# Reshaping a nanobody against a DKNYY domain protein

The target, a DKNYY domain-containing protein from Elizabethkingia anophelis (possibly a single domain of it): MMHQTFYFSDGSSADGTTQISSGYAKDKHQVYCYDHTGKVKILKGADPKTFVSCNNGKFAKDSRYIYYYFHQIKKADPKTWKLLDLEEGYSCDAKHAFRFKTCLKNTDIATLSIYEFTDKEGYTTKFLKDKNGLFDLDGTRITEDKLKKDYA

The starting nanobody: QVQLVESGGGLVQAGGSLRLSCAVSGRSLSNYNMGWFRQAPGKEREFVATILPAVDETLYADSVKGRFTISRDTAKNMVFLQMNSLKIEDTALYYCAVGSPDTIINIRGAERYHYWGQGTQVTVSS

Backbone model:
């Protein structure tokens, strides 16, 4: 198995690492990632043996956790976790729905779906929906009428 | 439509403070990245600060670090920039900007931001 040097956005490298994606690399002991400052950090708690990138490197998982960039997604169960929408950061497991690293409260996973609204300028915003209605982007309930008014 | 309106600019002596506000109307942007940029006459627009709710982080330009603080009021759909220890070189037109919550990479780049205000002038005198 060949090692490739992981190059960070500032041109520095992490010697002896294997690049997983544009934002992640690993060696035998640790997983490395970019943080929001563009610096390379050790991804604390990550298991390099089982660590894999999910869909363009924004999400990742190992046997214990799901990650969004340099953060663990609390409460997410990697055994049942799946990505619902990469660009808007929606995911779920058997018990919870998430937006990015945030767990959404009181979601009915069995009826969960994506609701799309495209405004006049052509921007599409994606919302979570279950049998009990819509969630605004902050995870609170919102009516369809208010959503269409707010995002018009 | 989505509109960003900055306020709180003005004339202030070096060493003084100002607080800029940006009110967002037309939609809720509770998890969108919100930032401040500035442009002095004859110069390119430069990054000042951003708040990244999706990852619970902030980022500052080195030139303002320790002097400026970005914050937000989610319920009022507002973002703020507290500017302390102002210097003459802080004189610029300050823009509020909002970008997609789906990225934190290269977030200093203006191209990451979809909506922009018209700016509020900050002038720092000796």
């Amino acid at each position: 198995m060949m090692h490739q040097t992981f190059y960070f956005s500032d041109g520095s490298s992490a010697d002896g690492t294997t690049q997983i994606s544009s934002g992640y690399a690993k060696d035998k002991h640790q997983v490395y990632c970019y943080d929001h400052t563009g610096k390379v950090k050790i991804l604390k708690g990550a298991d390099p043996k089982t660590f894999v990138s999910c869909n363009n490197g924004k999400f990742a998982k190992d046997s214990r956790y799901i990650y969004y960039y340099f953060h663990q997604i609390k409460k997410a169960d990697p055994k049942t976790w799946k990505l619902l929408d990469l660009e808007e950061g929606y995911s779920c497991d058997a018990k919870h729905a998430f937006r990015f690293k945030t767990c959404l409260k009181n979601t009915d996973i069995a009826t969960l779906s994506i609701y799309e609204f495209t405004d006049k300028e052509g921007y599409t915003t994606k919302f979570l929906k279950d049998k009990n209605g819509l969630f605004d982007l902050d995870g609170t309930r919102i009516t369809e009428d208010k959503l269409k008014k707010d995002y018009a | 439509q989505v509109q960003l309106v900055e306020s709180g600019g003005g004339l202030v002596q070096a060493g003084g403070s100002l607080r800029l506000s940006c009110a967002v109307s037309g939609r809720s942007l509770s998890n969108y990245n919100m930032g401040w940029f500035r442009q002095a006459p004859g110069k390119e627009r430069e990054f000042v600060a951003t708040i990244l709710p999706a990852v619970d982080e902030t980022l500052y330009a080195d030139s303002v670090k320790g002097r400026f603080t970005i914050s937000r009021d989610t319920a009022k759909n507002m973002v703020f920039l507290q500017m302390n220890s102002l210097k003459i070189e802080d004189t610029a037109l300050y823009y509020c900007a909002v970008g997609s919550p789906d990225t934190i990479i290269n977030i200093r780049g203006a191209e990451r931001y979809h909506y922009w205000g018209q700016g509020t002038q900050v002038t720092v005198s000796s």

In the starting model, the nanobody's CDR1 loop lies near target R99, D119, T125, L137 and Y151. CDR2 and CDR3 share a patch that includes the target loop residues H36, T37, Y69, F70, H71 and F100. Numbering runs sequentially along each chain, with no antibody scheme.

Every structure and outcome here is computed, and none is measured in an assay. Each mutant carries one or more replacements in the nanobody and is compared with the parent sequence, the best design up to that point.

## 1. A54->F and D102->I

What happens with greasier side chains in CDR2 and CDR3?

Prediction: The mutant binds far more weakly. In the parent, A54 rests against target F100, while D102 hydrogen-bonds through its backbone to target K58 and sits near the like charge of target E87. Removing that repulsion sounds attractive, but the mutant cannot be placed reliably. Phenylalanine may crowd F100, though either replacement could be responsible.

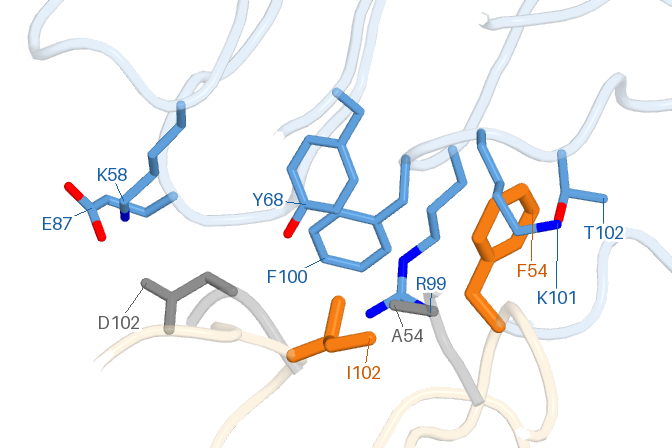
D102->I and A54->F laid onto the parent's pose near target K58, E87 and F100, with old side chains gray, new ones orange and target residues blue. Here and below, any dashes link polar atoms that lie close in one sampled model; the description keeps to bonds found in a majority of the models.

## 2. L59->F

How does an aromatic ring fare at this CDR2 position?

Prediction: It is harmful. L59 touches target H36 and T37, and with phenylalanine the model finds no dependable binding arrangement. The wider, stiffer ring may fit poorly among this parent's side chains.

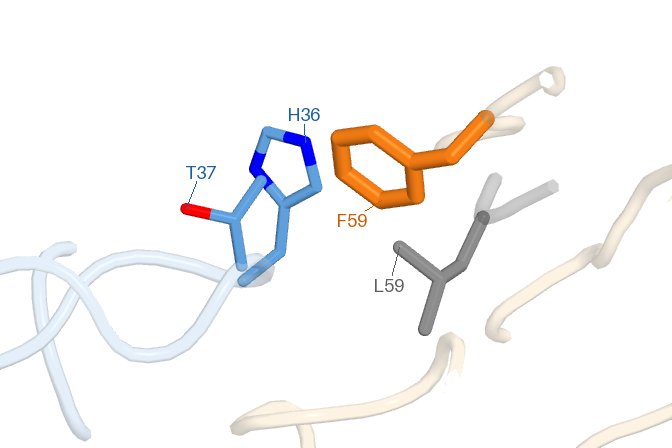
L59->F beside target H36 and T37.

## 3. A54->L and R108->K

What about a longer side chain in CDR2 and a different positive group in CDR3?

Prediction: The pair ranks far lower. The parent sets A54 against target F100 and hydrogen-bonds R108 to the backbone of target T37, whereas the mutant's position is uncertain. Both mutants that enlarge A54 do badly, suggesting limited room, but each carries a second replacement.

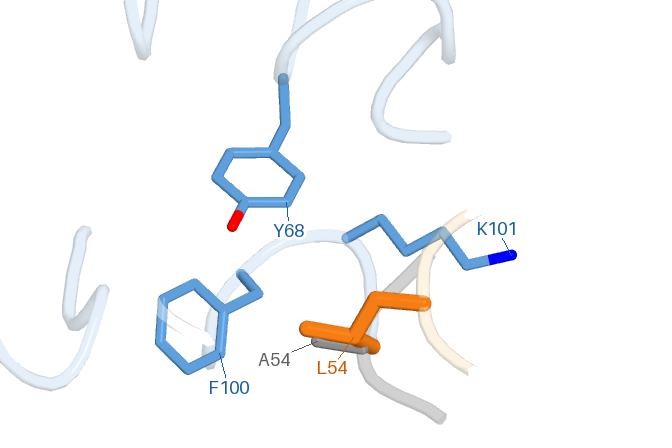
A54->L near target Y68, F100 and K101.

## 4. N31->D

What does trading an amide for an acid do in CDR1?

Prediction: Binding is much weaker, with no trustworthy model of the complex. N31 lies against target R99 and hydrogen-bonds to the backbone of target L137. Aspartate has nearly the same shape, so its charge is the likely problem, perhaps because target D136 and D138 are nearby.

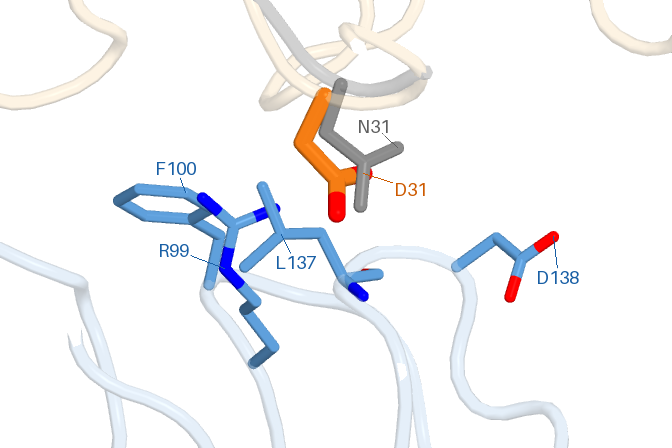
N31->D laid onto the parent's pose, with target R99, L137 and D138.

## 5. E57->T

How does threonine compare with glutamate in CDR2?

Prediction: The mutant ranks much lower. E57 stretches along target H36 and F70, and no clear docking emerges without it. Threonine is short, branched and uncharged, so it may supply neither the reach nor the polar tip this spot favors.

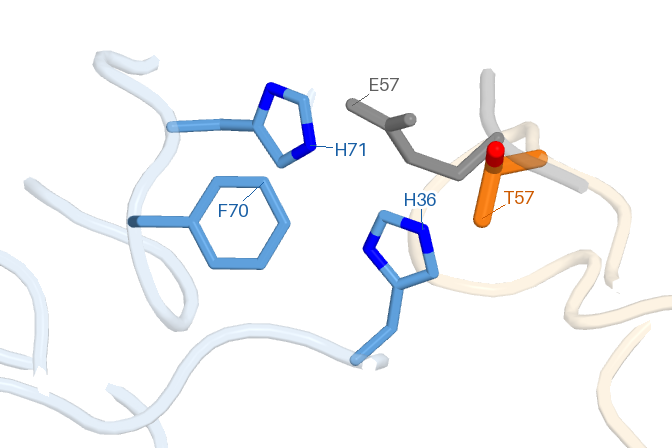
E57->T with target H36, F70 and H71.

## 6. L59->F and Y115->W

What if F59 is joined by a tryptophan in CDR3?

Prediction: The combination is harmful. In the parent, L59 meets target H36 and T37, and Y115 only grazes target Y123. As with F59 alone, the placement is unreliable, so the larger ring at 115 offers no evident rescue.

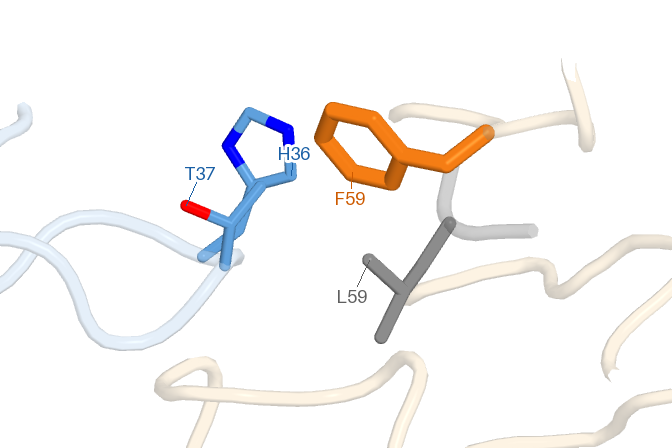
L59->F next to target H36 and T37.

## 7. S30->K and N31->L

What do a positive charge and a hydrophobic neighbor do in CDR1?

Prediction: The mutant binds more tightly. S30 only brushes target L137 and D138, whereas K30 forms a salt bridge with target D136. L31 gives up asparagine's hydrogen bond and its contact with target R99, and nestles against target Y123 and L137. Both make chemical sense, pairing opposite charges and matching nonpolar surfaces, but their contributions cannot be separated.

Other nanobody residues adjust too. Q1 gains a backbone hydrogen bond to target E121, V55 loses one to target H71 and picks up target K101, and E57 moves from target H36 and F70 to H71. This mutant becomes the parent sequence.

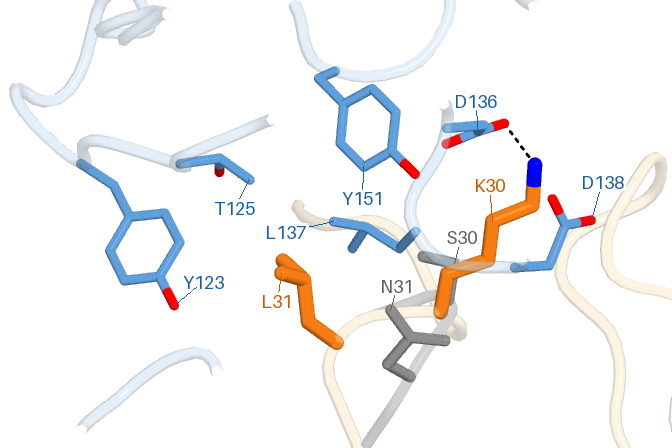
S30->K and N31->L, with the old binder laid onto the new pose near target Y123, D136 and L137.

## 8. R27->Q and L31->Q

How do two glutamines fare in CDR1?

Prediction: They are very harmful. R27, which by now lies against target Y123, gives way to a glutamine that hardly reaches it. Q31 keeps leucine's contact with target L137 but loses Y123. Uncovering that tyrosine may explain the drop, although the lost positive charge could also matter.

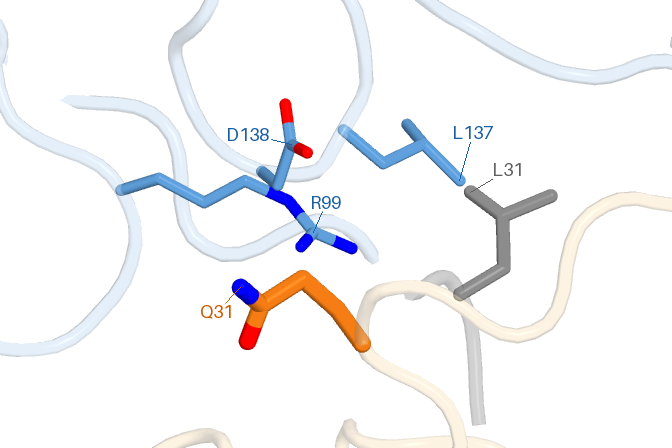
L31->Q, with the old binder laid onto the new pose near target R99, L137 and D138.

## 9. N106->T and I107->L

What follows from two modest changes of shape in CDR3?

Prediction: The mutant binds far more weakly and has no well-defined position. Both parent residues make backbone-to-backbone hydrogen bonds with target H36, and N106 also touches target G38. Side chains influence which shapes a backbone adopts, so moving the branch points may disturb this pairing.

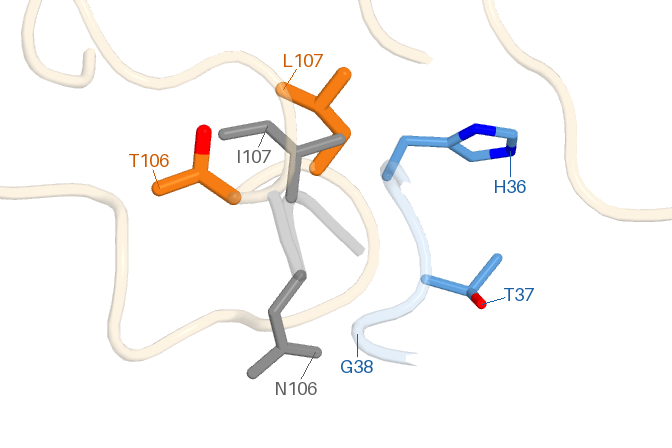
N106->T and I107->L laid onto the parent's pose beside target H36, T37 and G38.

## 10. V55->L and I105->V

What if CDR2 gains a carbon and CDR3 loses one?

Prediction: The exchange ranks far lower, and the complex cannot be modelled with confidence. V55 fits among target Y68, H71 and K101, with a backbone hydrogen bond to K101. I105 covers target Y34, D35 and Y69. Both replacements stay hydrophobic, which suggests that exact shape matters at one or both sites.

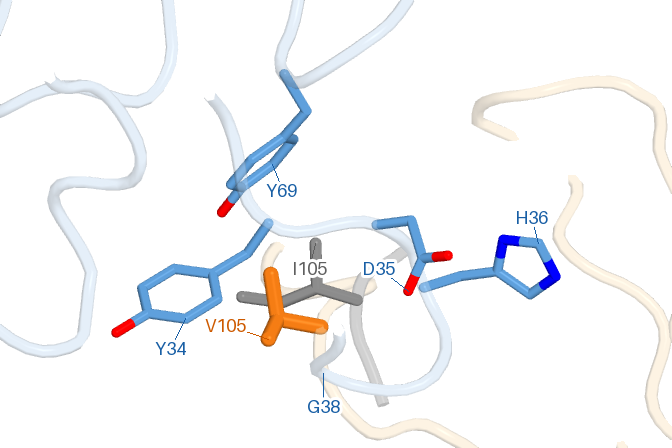
I105->V near target Y34, D35 and Y69.

## 11. E57->L

How does a nonpolar side chain behave at position 57?

Prediction: It is very harmful. E57 leans on target H71 in this parent, and the leucine mutant finds no convincing fit. Leucine is longer than threonine and also does badly, hinting that the carboxylate matters beside these histidines.

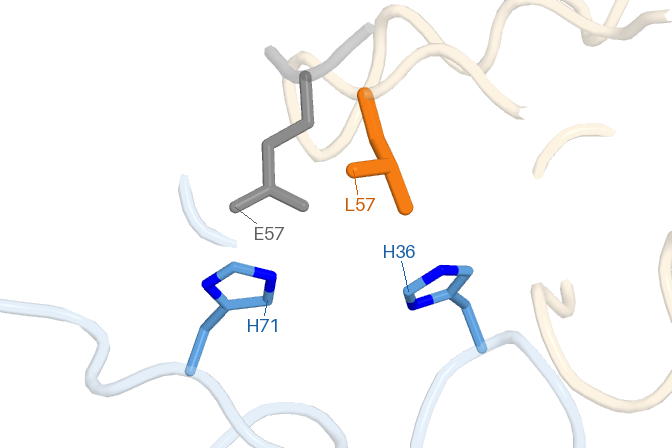
E57->L with target H36 and H71.

## 12. V55->M and I105->V

What happens when flexible methionine accompanies V105?

Prediction: Binding is again much weaker. The parent holds V55 against target Y68, H71 and K101 and I105 against target Y34, D35 and Y69, but the mutant's contacts cannot be trusted. Methionine may be too long, or the shortened residue 105 may do the damage alone.

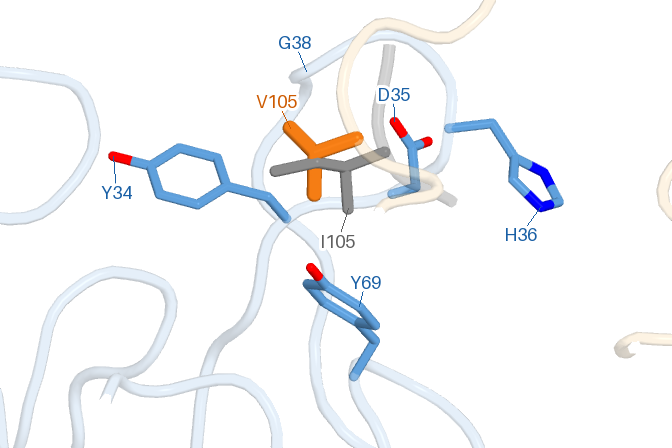
I105->V beside target Y34, D35 and Y69.

## 13. V55->M and I105->S

And what if M55 is paired with serine?

Prediction: This mutant ranks far lower, with no reliable docking. Serine removes most of the nonpolar surface that I105 presents to target Y34 and Y69. Every mutant at these positions both lengthens 55 and shrinks 105, so the blame stays unassigned.

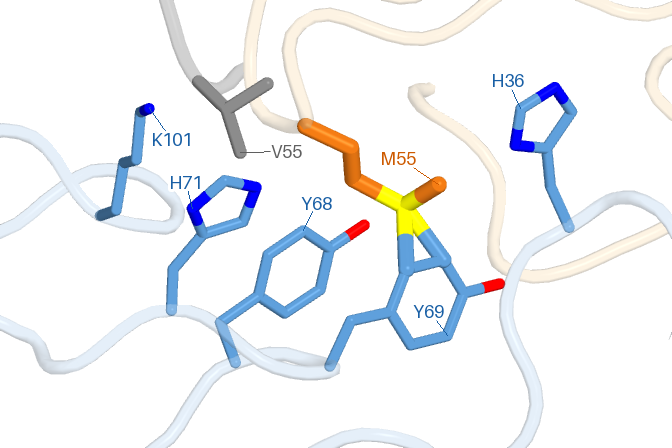
V55->M among target Y68, H71 and K101.

## 14. L59->F and R108->V

How does F59 fare alongside a small hydrophobic residue in CDR3?

Prediction: The mutant binds more tightly. In this parent, L59 touches only target H36, and R108 skims target H36 and T37. F59 spans both, while V108 settles against T37. Nanobody I104 and I107 also gain side-chain contact with target H36, and I104 adds a backbone hydrogen bond to it.

F59 is predicted to be harmful in mutants 2 and 6, so context seems to matter. Removing the long arginine may make room for the ring, but CDR1 has also changed since then, and V108 is never tested alone. Both replacements enter the parent sequence.

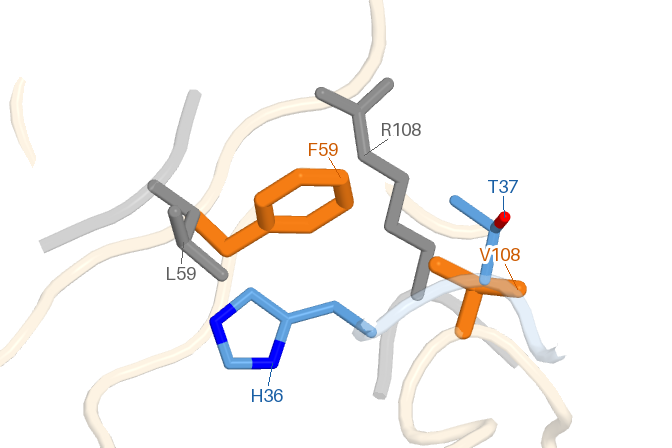
L59->F and R108->V with target H36 and T37.

## 15. E57->H and V108->L

What do a histidine in CDR2 and a leucine in CDR3 bring?

Prediction: The pair is very harmful and leaves the binding geometry uncertain. E57 now hydrogen-bonds to target H36 and H71, and V108 sits against target T37. Histidine may be unable to reproduce the carboxylate's bonds, in line with the other results at 57, though leucine could also crowd T37.

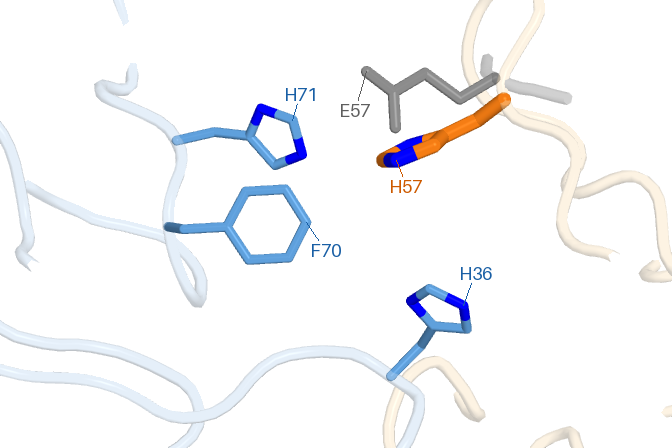
E57->H near target H36, F70 and H71.

## 16. Y32->F

What is the effect of removing a hydroxyl from CDR1?

Prediction: It is helpful. Neither Y32 in this parent nor F32 touches the target consistently, so direct contacts do not explain the gain. The neighbors do change: K30 adds a salt bridge with target D150, both K30 and L31 meet target Y151, and L31 leaves target L137. F32 may act by subtly repositioning the loop, and it is kept.

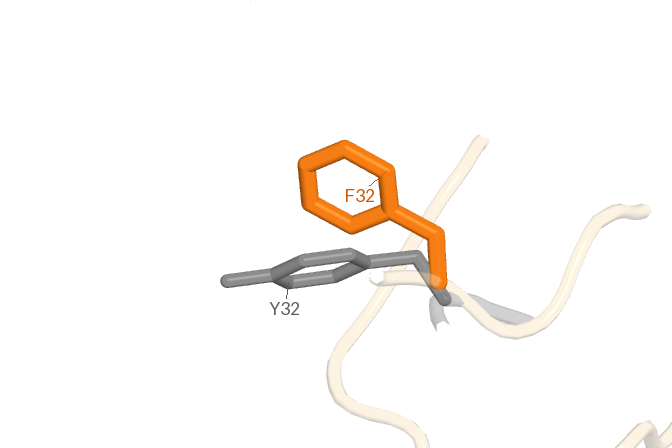
Y32->F, with no target residue close enough to be drawn.

## The resulting design

Mutant 16 is the best overall. It carries S30->K, N31->L, Y32->F, L59->F and R108->V, ranks far higher than the start and has a confidently modelled interface.

Its sequence: QVQLVESGGGLVQAGGSLRLSCAVSGRSLKLFNMGWFRQAPGKEREFVATILPAVDETFYADSVKGRFTISRDTAKNMVFLQMNSLKIEDTALYYCAVGSPDTIINIVGAERYHYWGQGTQVTVSS

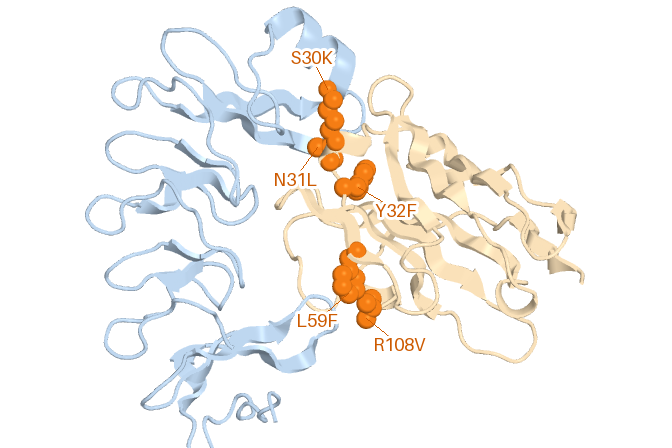
The whole final complex, with the target pale blue, the binder pale orange and side chains that differ from the start as orange spheres.

## What this target wants

The predictions favor a close fit around target H36 and T37. Nanobody I104, N106 and I107 hydrogen-bond to H36 through their backbones, while L52, F59 and V108 supply nonpolar cover. The ring at 59 is favored only in the design background that includes valine at 108.

Beside this loop, the models favor hydrophobic side chains of particular sizes: A54 at target F100, V55 among target Y68, H71 and K101, and I105 against target Y34 and Y69. That evidence comes from paired replacements. The case is clearer for glutamate at 57, which hydrogen-bonds to target H36 and H71.

In CDR1, the predictions favor a positive residue at 30 facing target D136 and D150, a hydrophobic one at 31 against target T125 and Y151, and phenylalanine at 32, with R27 retained beside target Y123. They argue against an acid at 31 and against replacing E57, and they advise caution in enlarging 54 or 55, shrinking 105 or reshaping 106 and 107.